Biochemist: The target is an SRPBCC family protein from Enterococcus: MNKPLFKNIVMILQNIEKALAFLENPNNILKWDSDIAWIAEQQNGLKISRSHQSLNDNEVMTVERNGDQVIYYSKGNHLNYQVVFELIEENGHLEIVETLLFPEKANSSLPIKLLKPVAKHAFATKLDDLATALEQL

The starting binder is an antibody Fv: VH: EVQLVQSGAEVKKPGSSVKVSCKASGYTFSTYGMSWVRQAPGQGLEWMGEILPRDGEPYYAQKFQGRVTITADESTSTAYMELSSLRSEDTAVYYCARLLPSPRYDGGYWGQGTLVTVSS VL: NFMLTQPHSVSESPGKTVTISCTRSSGDIGSYLVQWYQQRPGSAPTTVIYRDNKRPSGVPDRFSGSIDSSSNSASLTISGLKTEDEADYYCQSQDGSSPSYVFGGGTKLTVL

Structure prediction before any mutation:
């Protein structure tokens, strides 16, 4: 069972299908995730080395679309987690809700409550970069 | 400051091998991929391959598959490129480079280059 | 795999503006980052543009980069040309199938 740790929200001007297509295409991650120091494509995912940021130093990420959600799965050197992007149309605007989830069992030894404020901020910064990239489509 | 310092120029005979070193400083060596790029006289830049030092797994351009070996030693922060079965057309300047841009503000870094001359 | 095509040479007078194109043969150029390198004779390349349009510290703001999705190309624009800008310029992008990089063929800029 995955436990939510935090949510971040942005509002943008963009078509929902363009945004979903951009997010579900893993080749676009370098346009908005600025913490990536090295990346390689694997079968259906990305092998990533990061430059001293939030949760993992290195990880394999896979991306899956489910309706109006895009889910990023991370298997990393410190923990496994999920990021769920939910896209909601509201009166010509697009709301993007970013929710970070942990597998309950995999995180039992990690100081999750100490990580939350730093991780929330780091992911919010990346979400702002994503919003900028999406509005330029 | 990031620095990539390469080994000195070499003169080699056809059929031999050359191994060029690249010592990195000013960043966490294990975290970033290290590429090798060559430039024949009067020619453009040609990517040969890359290694992520933490993984030890190299990736090679198809043209060089089977002749190039790229390795990294984390304890000395040094990457190596070995090219075997040398031919005269392998005469080039060989560069190590960190090609994926850093998230902050730098676009990557290059070594000073190592001239390898293959002559009979 | 893909190619990046640049003009072989361009020339322009001091004080003028030049644009060097870099056209990607397949795949969307906007899906990956484009870098631009300057290389003077006898020297290693140095970065003048990274991440499509950003300048490293120390690179003058007369250097700019852009992406044109409709022509599937990147451009390096140098305004206020100086004689010191005379160099070879290479674009670079990533192949999407592995951590492999492709360089354009290079453009020789002459400042007359």
């Amino acid at each position: 069972m995955n436990k939510p740790l935090f949510k971040n929200i942005v509002m943008i001007l963009q078509n929902i299908e363009k945004a979903l297509a951009f997010l579900e295409n893993p080749n676009n991650i370098l346009k908005w995730d600025s913490d990536i120091a090295w990346i390689a494509e694997q079968q259906n995912g990305l092998k990533i080395s990061r430059s001293h940021q939030s949760l993992n130093d290195n990880e394999v990420m896979t991306v899956e679309r489910n309706g109006d959600q895009v889910i990023y799965y991370s298997k990393g050197n410190h923990l496994n987690y999920q990021v769920v992007f939910e896209l909601i149309e509201e009166n010509g605007h697009l709301e993007i809700v970013e929710t970070l989830l942990f597998p309950e069992k995999a995180n039992s030894s990690l100081p999750i409550k100490l990580l939350k404020p730093v991780a929330k901020h780091a992911f919010a910064t990346k979400l702002d970069d994503l919003a900028t990239a999406l509005e330029q489509l | 400051e990031v620095q990539l310092v390469q080994s000195g120029a070499e003169v080699k005979k056809p059929g031999s091998s050359v191994k060029v070193s690249c010592k990195a400083s000013g960043y966490t060596f294990s975290t970033y991929g290290m590429s090798w790029v060559r430039q024949a006289p009067g020619q453009g830049l040609e990517w040969m391959g890359e290694i992520l030092p933490r993984d030890g797994e190299p990736y090679y351009a198809q043209k060089f598959q089977g002749r190039v070996t790229i390795t990294a030693d984390e304890s000395t922060s040094t990457a190596y490129m070995e090219l075997s079965s040398l031919r005269s057309e392998d005469t080039a300047v060989y560069y190590c480079a960190r090609l994926l841009p850093s998230p902050r503000y730098d676009g990557g870094y290059w070594g000073q280059g190592t001239l390898v001359t293959v002559s009979s | 795999n893909f190619m990046l095509t640049q003009p072989h040479s361009v020339s322009e007078s001091p004080g003028k503006t030049v644009t060097i194109s870099c056209t990607r043969s397949s795949g969307d150029i906007g899906s990956y980052l484009v870098q631009w390198y300057q290389q003077r004779p006898g020297s290693a390349p140095t970065t003048v543009i990274y991440r499509d349009n950003k300048r490293p510290s120390g690179v003058p703001d007369r250097f700019s980069g852009s992406i044109d999705s409709s022509s599937n190309s990147a451009s390096l624009t140098i305004s206020g040309l100086k004689t010191e800008d005379e160099a070879d310029y290479y674009c670079q992008s990533q192949d999407g199938s592995s951590p492999s990089y492709v360089f354009g063929g290079g453009t020789k800029l002459t400042v007359l």

Where do they meet?

Structural biologist: The target site includes helical N27, L30 and K31, a loop around S34, and strands carrying W38, E41, K47 and S49. Numbering is sequential along each chain, without an antibody scheme. All structures and effects here are computed predictions, not measurements.

Biochemist: The best design so far is our reference. If we make heavy T28Q and P103H, do we lose affinity?

Structural biologist: No, predicted affinity is kept, and the reference stands. Heavy 28 makes no lasting contact either way. The histidine keeps proline's packing on target S34 but loses D35. Heavy L100 and R104 pick up target I39 and H52, respectively, which may compensate.

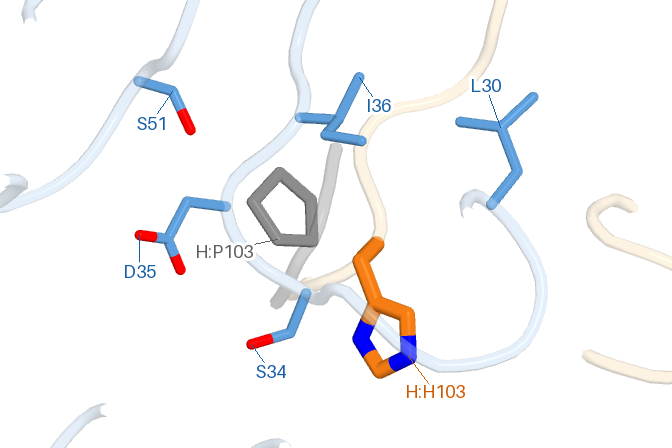
Heavy P103H near target S34 and D35, with the old side chain gray, the new one orange and target residues blue. These views use one predicted model apiece and draw its polar contacts as dashes; the text counts only contacts that most of the models share.

Biochemist: Following heavy T31D and D55N, how does binding compare?

Structural biologist: It is predicted to be far worse, with no reliable placement on the target. In the reference, heavy T31's backbone hydrogen-bonds to target S49, and heavy D55 forms a salt bridge with target K47. Losing that charge pairing is plausibly costly, though either swap could be responsible.

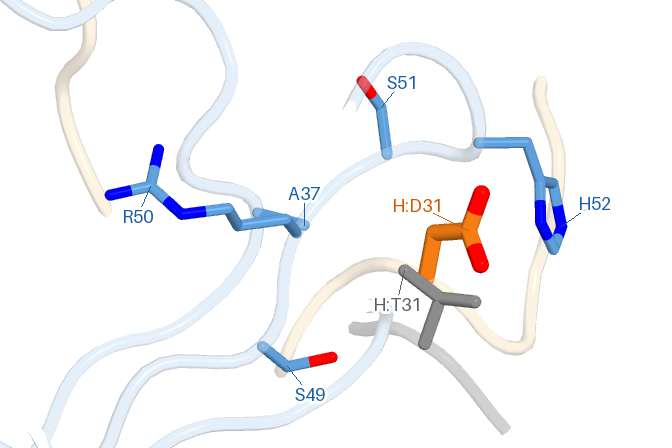
Heavy T31D beside target S49, R50 and S51.

Biochemist: Would heavy L52W with light G96R be a stronger or weaker candidate?

Structural biologist: Much weaker, the prediction suggests, and its position is uncertain. Heavy L52 rests against target W38 and S49, while light G96 grazes target N27 and E41. Both replacements are far bulkier and may not fit.

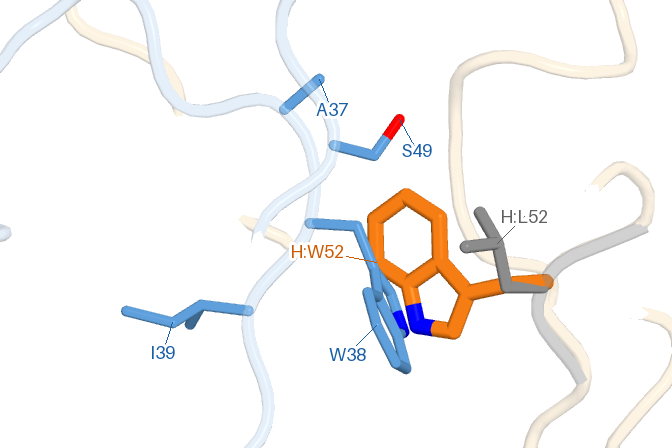
Heavy L52W laid onto the reference pose, near target W38 and S49.

Biochemist: How do you rate heavy Y32F with light Y32T?

Structural biologist: Beneficial, as modelled, so this becomes the reference. Without its hydroxyl, the heavy ring still meets target A37 and adds S51. The small light threonine gives up tyrosine's hydrogen bonds to target N27 and K31, and light D52 loses its salt bridge to that lysine. However, light S97 now hydrogen-bonds to target N27 and E41, and light R51 to target K31's backbone. Neither swap can take sole credit.

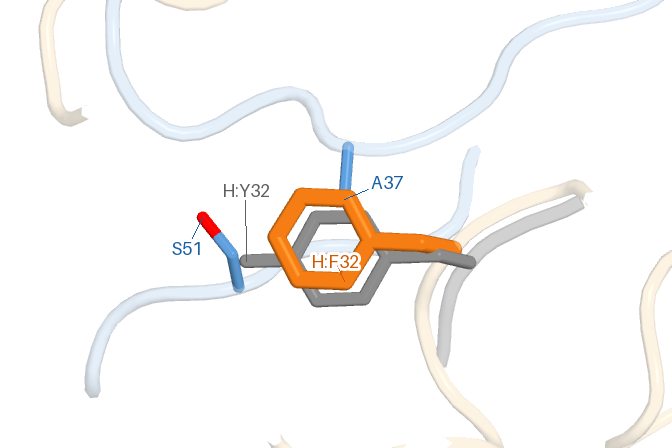
Heavy Y32F with target A37 and S51.

Biochemist: Is the variant with heavy L100N and light Q94N worse at binding?

Structural biologist: Yes, far worse in the prediction, which finds no convincing complex. Heavy L100 nestles against target L30, A37 and W38, a nonpolar patch that probably suits asparagine poorly. Light Q94, shortened here, only brushes target L30 and I39.

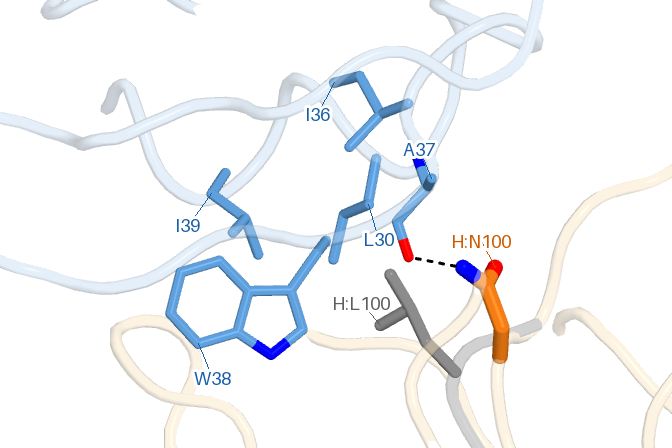
Heavy L100N near target L30, A37 and W38.

Biochemist: Do we lose affinity with heavy L52W and D55E plus light G30Q?

Structural biologist: Yes, predicted affinity falls sharply, leaving the pose unresolved. Tryptophan may again crowd target W38, and glutamate lengthens the acid paired with target K47. Light G30 bonds to target K31 through its backbone, whose shape glutamine might alter.

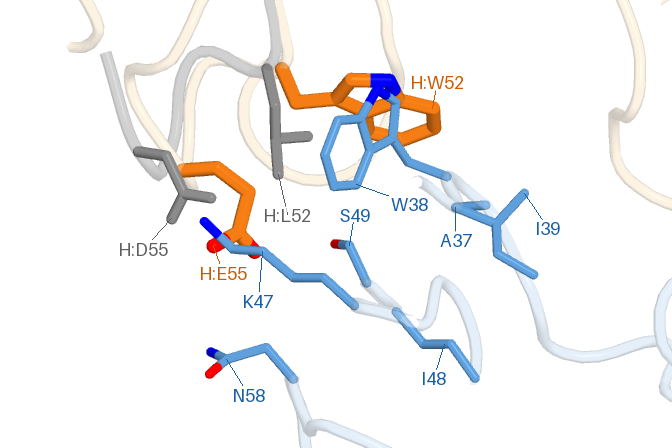
Heavy L52W and D55E laid onto the reference pose, near target W38, K47 and S49.

Biochemist: After heavy G33W and light L33V, how does the binder compare?

Structural biologist: It is expected to bind far worse, with no dependable docking. Heavy G33 lies close to target A37 and W38, probably leaving little room for an indole ring. Valine may also fall short of target L30, which light L33 reaches.

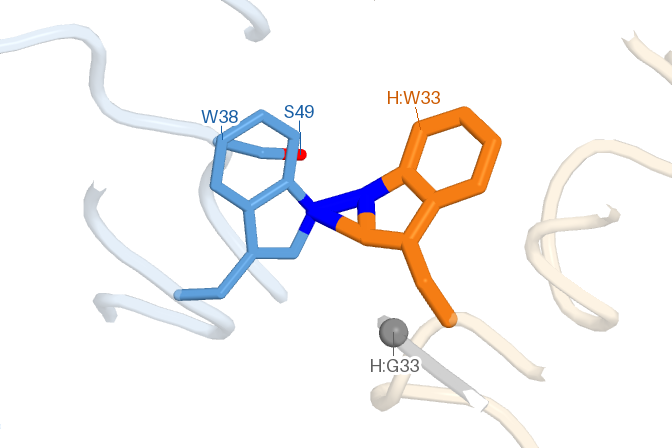
Heavy G33W beside target W38 and S49.

Biochemist: Would heavy L52M, R54T and L100V make a stronger or weaker candidate?

Structural biologist: Much weaker by prediction, without a settled pose. Both leucines lie against target W38, so staying hydrophobic may not suffice if shape changes. Threonine also lacks the reach of heavy R54, which hydrogen-bonds to target S49 and the D57 backbone.

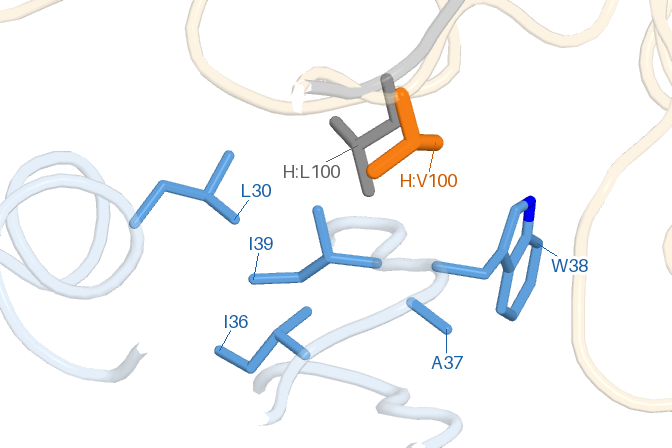
Heavy L100V near target L30, A37 and W38.

Biochemist: Rate heavy L52V, R54H and L100M.

Structural biologist: Very harmful, on the computed evidence, and again the placement is unreliable. The same packing and hydrogen bonds are at stake. Exchanging which leucine becomes branched valine and which becomes flexible methionine brings no rescue, though both variants also remove the arginine.

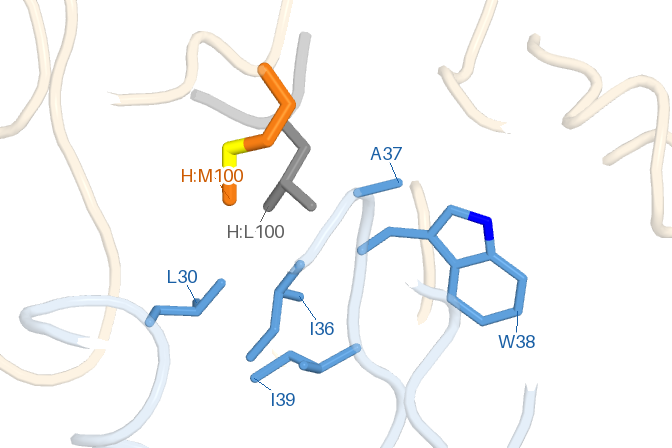
Heavy L100M near target L30, W38 and I39.

Biochemist: Is a variant with heavy F32I, E50I and S102I worse than the reference?

Structural biologist: Yes, modelled binding is far worse, with no trustworthy arrangement. Isoleucine cannot reproduce heavy E50's hydrogen bond to target W38, or offer heavy F32's flat ring to target A37 and S51. It also adds bulk where heavy S102 skims target S34 and I36.

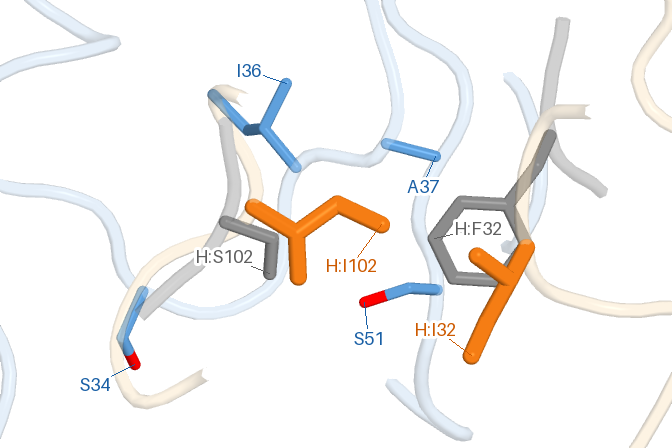
Heavy S102I and F32I with target S34, I36, A37 and S51.

Biochemist: If we make heavy P103H and light T32Y, does affinity drop?

Structural biologist: No, it is predicted to hold about level, so the reference stays. Histidine meets target S34 as proline does. The restored tyrosine leans on target N27, while light S97 loses its bonds to target N27 and E41. New packing by heavy Y105 on target H52 and light P99 on target W38 may offset that.

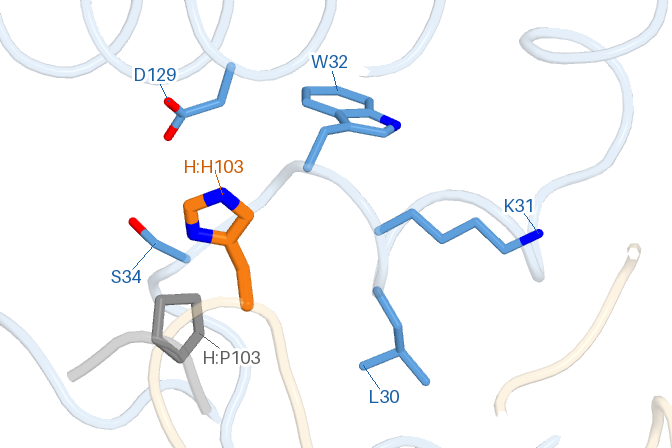
Heavy P103H near target K31, W32 and S34.

Biochemist: Following heavy R104T and light S31A, how does binding compare?

Structural biologist: It is comparable in the prediction, and neither swap is kept. Threonine gives up arginine's salt bridge to target D35 and packing on H52, suggesting these are dispensable. Light 31 remains a glancing contact. Light T32 and D52 gain bonds to target K31, while light R51 and S97 each lose one to the target backbone.

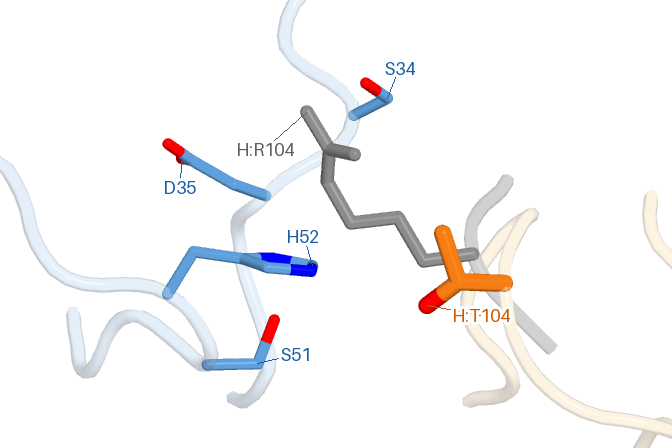
Heavy R104T beside target D35 and H52.

Biochemist: Would heavy Y59F with S102R be stronger or weaker?

Structural biologist: Far weaker as computed, with no clear binding mode. Phenylalanine retains the ring that sits against target W38 and A40 but lacks the hydroxyl. Arginine may be too large beside target S34 and I36. Either could matter.

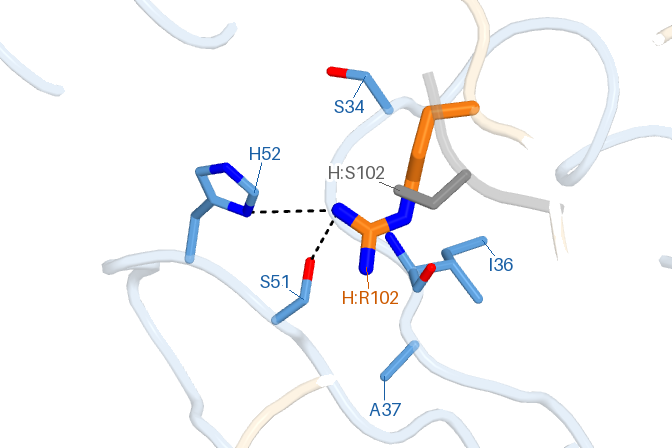
Heavy S102R near target S34, I36 and S51.

Biochemist: How would you rate heavy R54M with S102F?

Structural biologist: Strongly harmful to predicted binding, and the complex is poorly defined. Methionine cannot replace arginine's hydrogen bonds to target S49 and D57, and phenylalanine may crowd the target's S34 loop.

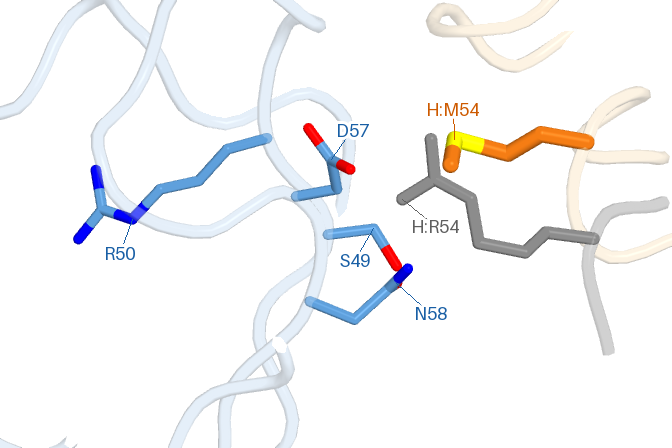
Heavy R54M with target S49 and D57.

Biochemist: Is heavy P103K with light S97H worse at binding?

Structural biologist: No, it is predicted to be better and becomes the reference. Heavy K103 adds a backbone-to-backbone hydrogen bond with target S34, perhaps because removing proline frees the main chain. Light H97 keeps serine's contacts and adds a hydrogen bond to target E41. Light T32 and D52 gain bonds to target K31, while light R51 trades its bond there for packing on target S34. Heavy R54 releases target D57.

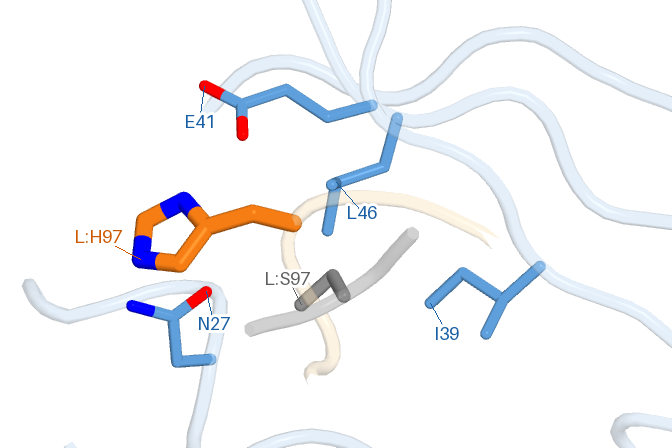
Light S97H beside target N27 and E41.

Biochemist: With heavy T31I plus light Q94R and S100Y, do we lose affinity?

Structural biologist: No, we gain predicted affinity, and all three carry forward. Where glutamine hardly reaches, the longer light R94 lies against target L30 and hydrogen-bonds to the I39 backbone. Light H97 adds a backbone bond to target N27. Heavy I31 keeps its backbone bond to target S49, and light 100 has no stable contact either way. Arginine is the likeliest contributor, but it is not isolated.

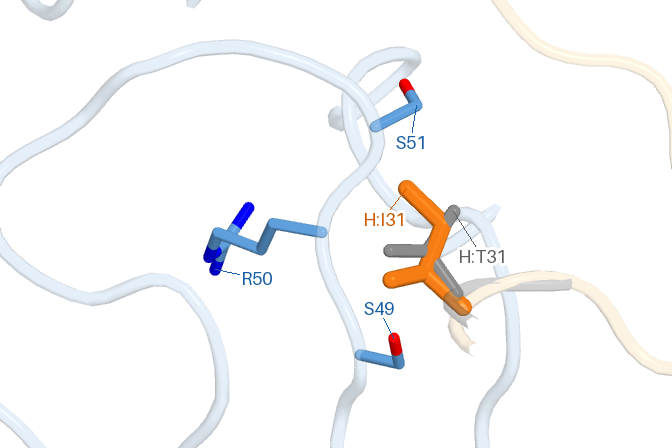
Heavy T31I near target S49, R50 and S51.

Biochemist: Following heavy D55E and S102H plus light R94F, how does the binder compare?

Structural biologist: It is predicted to bind far worse. Glutamate keeps the salt bridge to target K47, histidine gains hydrogen bonds to target S34 and S51, and heavy L100 gains packing on target W38. But phenylalanine, while still touching target L30, loses the I39 bond. Heavy K103's bond and light R51's packing at target S34 also disappear, as does heavy F32's contact with target S51. The losses apparently outweigh the gains.

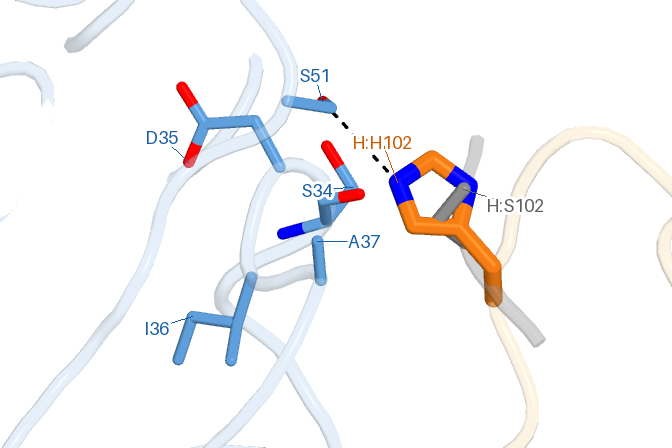
Heavy S102H with target S34, I36 and S51.

Biochemist: Which design is best overall?

Structural biologist: The one carrying heavy T31I, Y32F and P103K with light Y32T, Q94R, S97H and S100Y. Its interface is confidently modelled, and its predicted binding is far better than the start's: VH: EVQLVQSGAEVKKPGSSVKVSCKASGYTFSIFGMSWVRQAPGQGLEWMGEILPRDGEPYYAQKFQGRVTITADESTSTAYMELSSLRSEDTAVYYCARLLPSKRYDGGYWGQGTLVTVSS VL: NFMLTQPHSVSESPGKTVTISCTRSSGDIGSTLVQWYQQRPGSAPTTVIYRDNKRPSGVPDRFSGSIDSSSNSASLTISGLKTEDEADYYCQSRDGHSPYYVFGGGTKLTVL

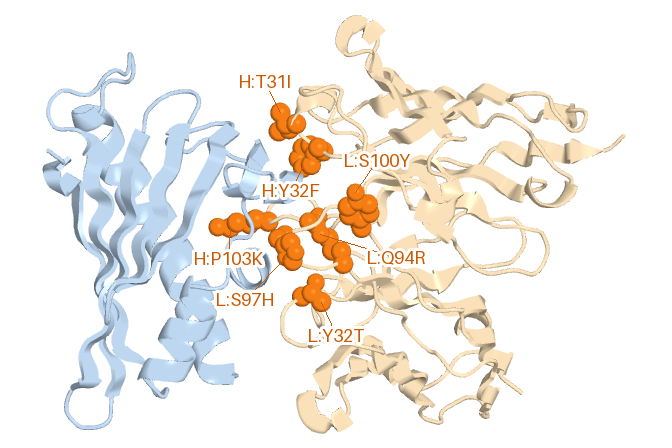
The final complex, with the target pale blue, the binder pale orange and side chains changed from the start as orange spheres.

Biochemist: What does this target want from a binder?

Structural biologist: The predictions favor surrounding target W38 with leucine at heavy 52, tyrosine at heavy 59 and a hydrogen-bonding glutamate at heavy 50. Leucines at heavy 100 and light 33 cover target L30, and a ring at heavy 32 meets target A37 and S51. Acids at heavy 55 and light 52 pair with target K47 and K31. They also favor hydrogen bonds to the target backbone, from heavy K103, light R94 and light H97.

They disfavor variants that enlarge heavy G33 or S102, or replace heavy L52, R54 or L100. Those swaps always come with others, so each warning is an inference.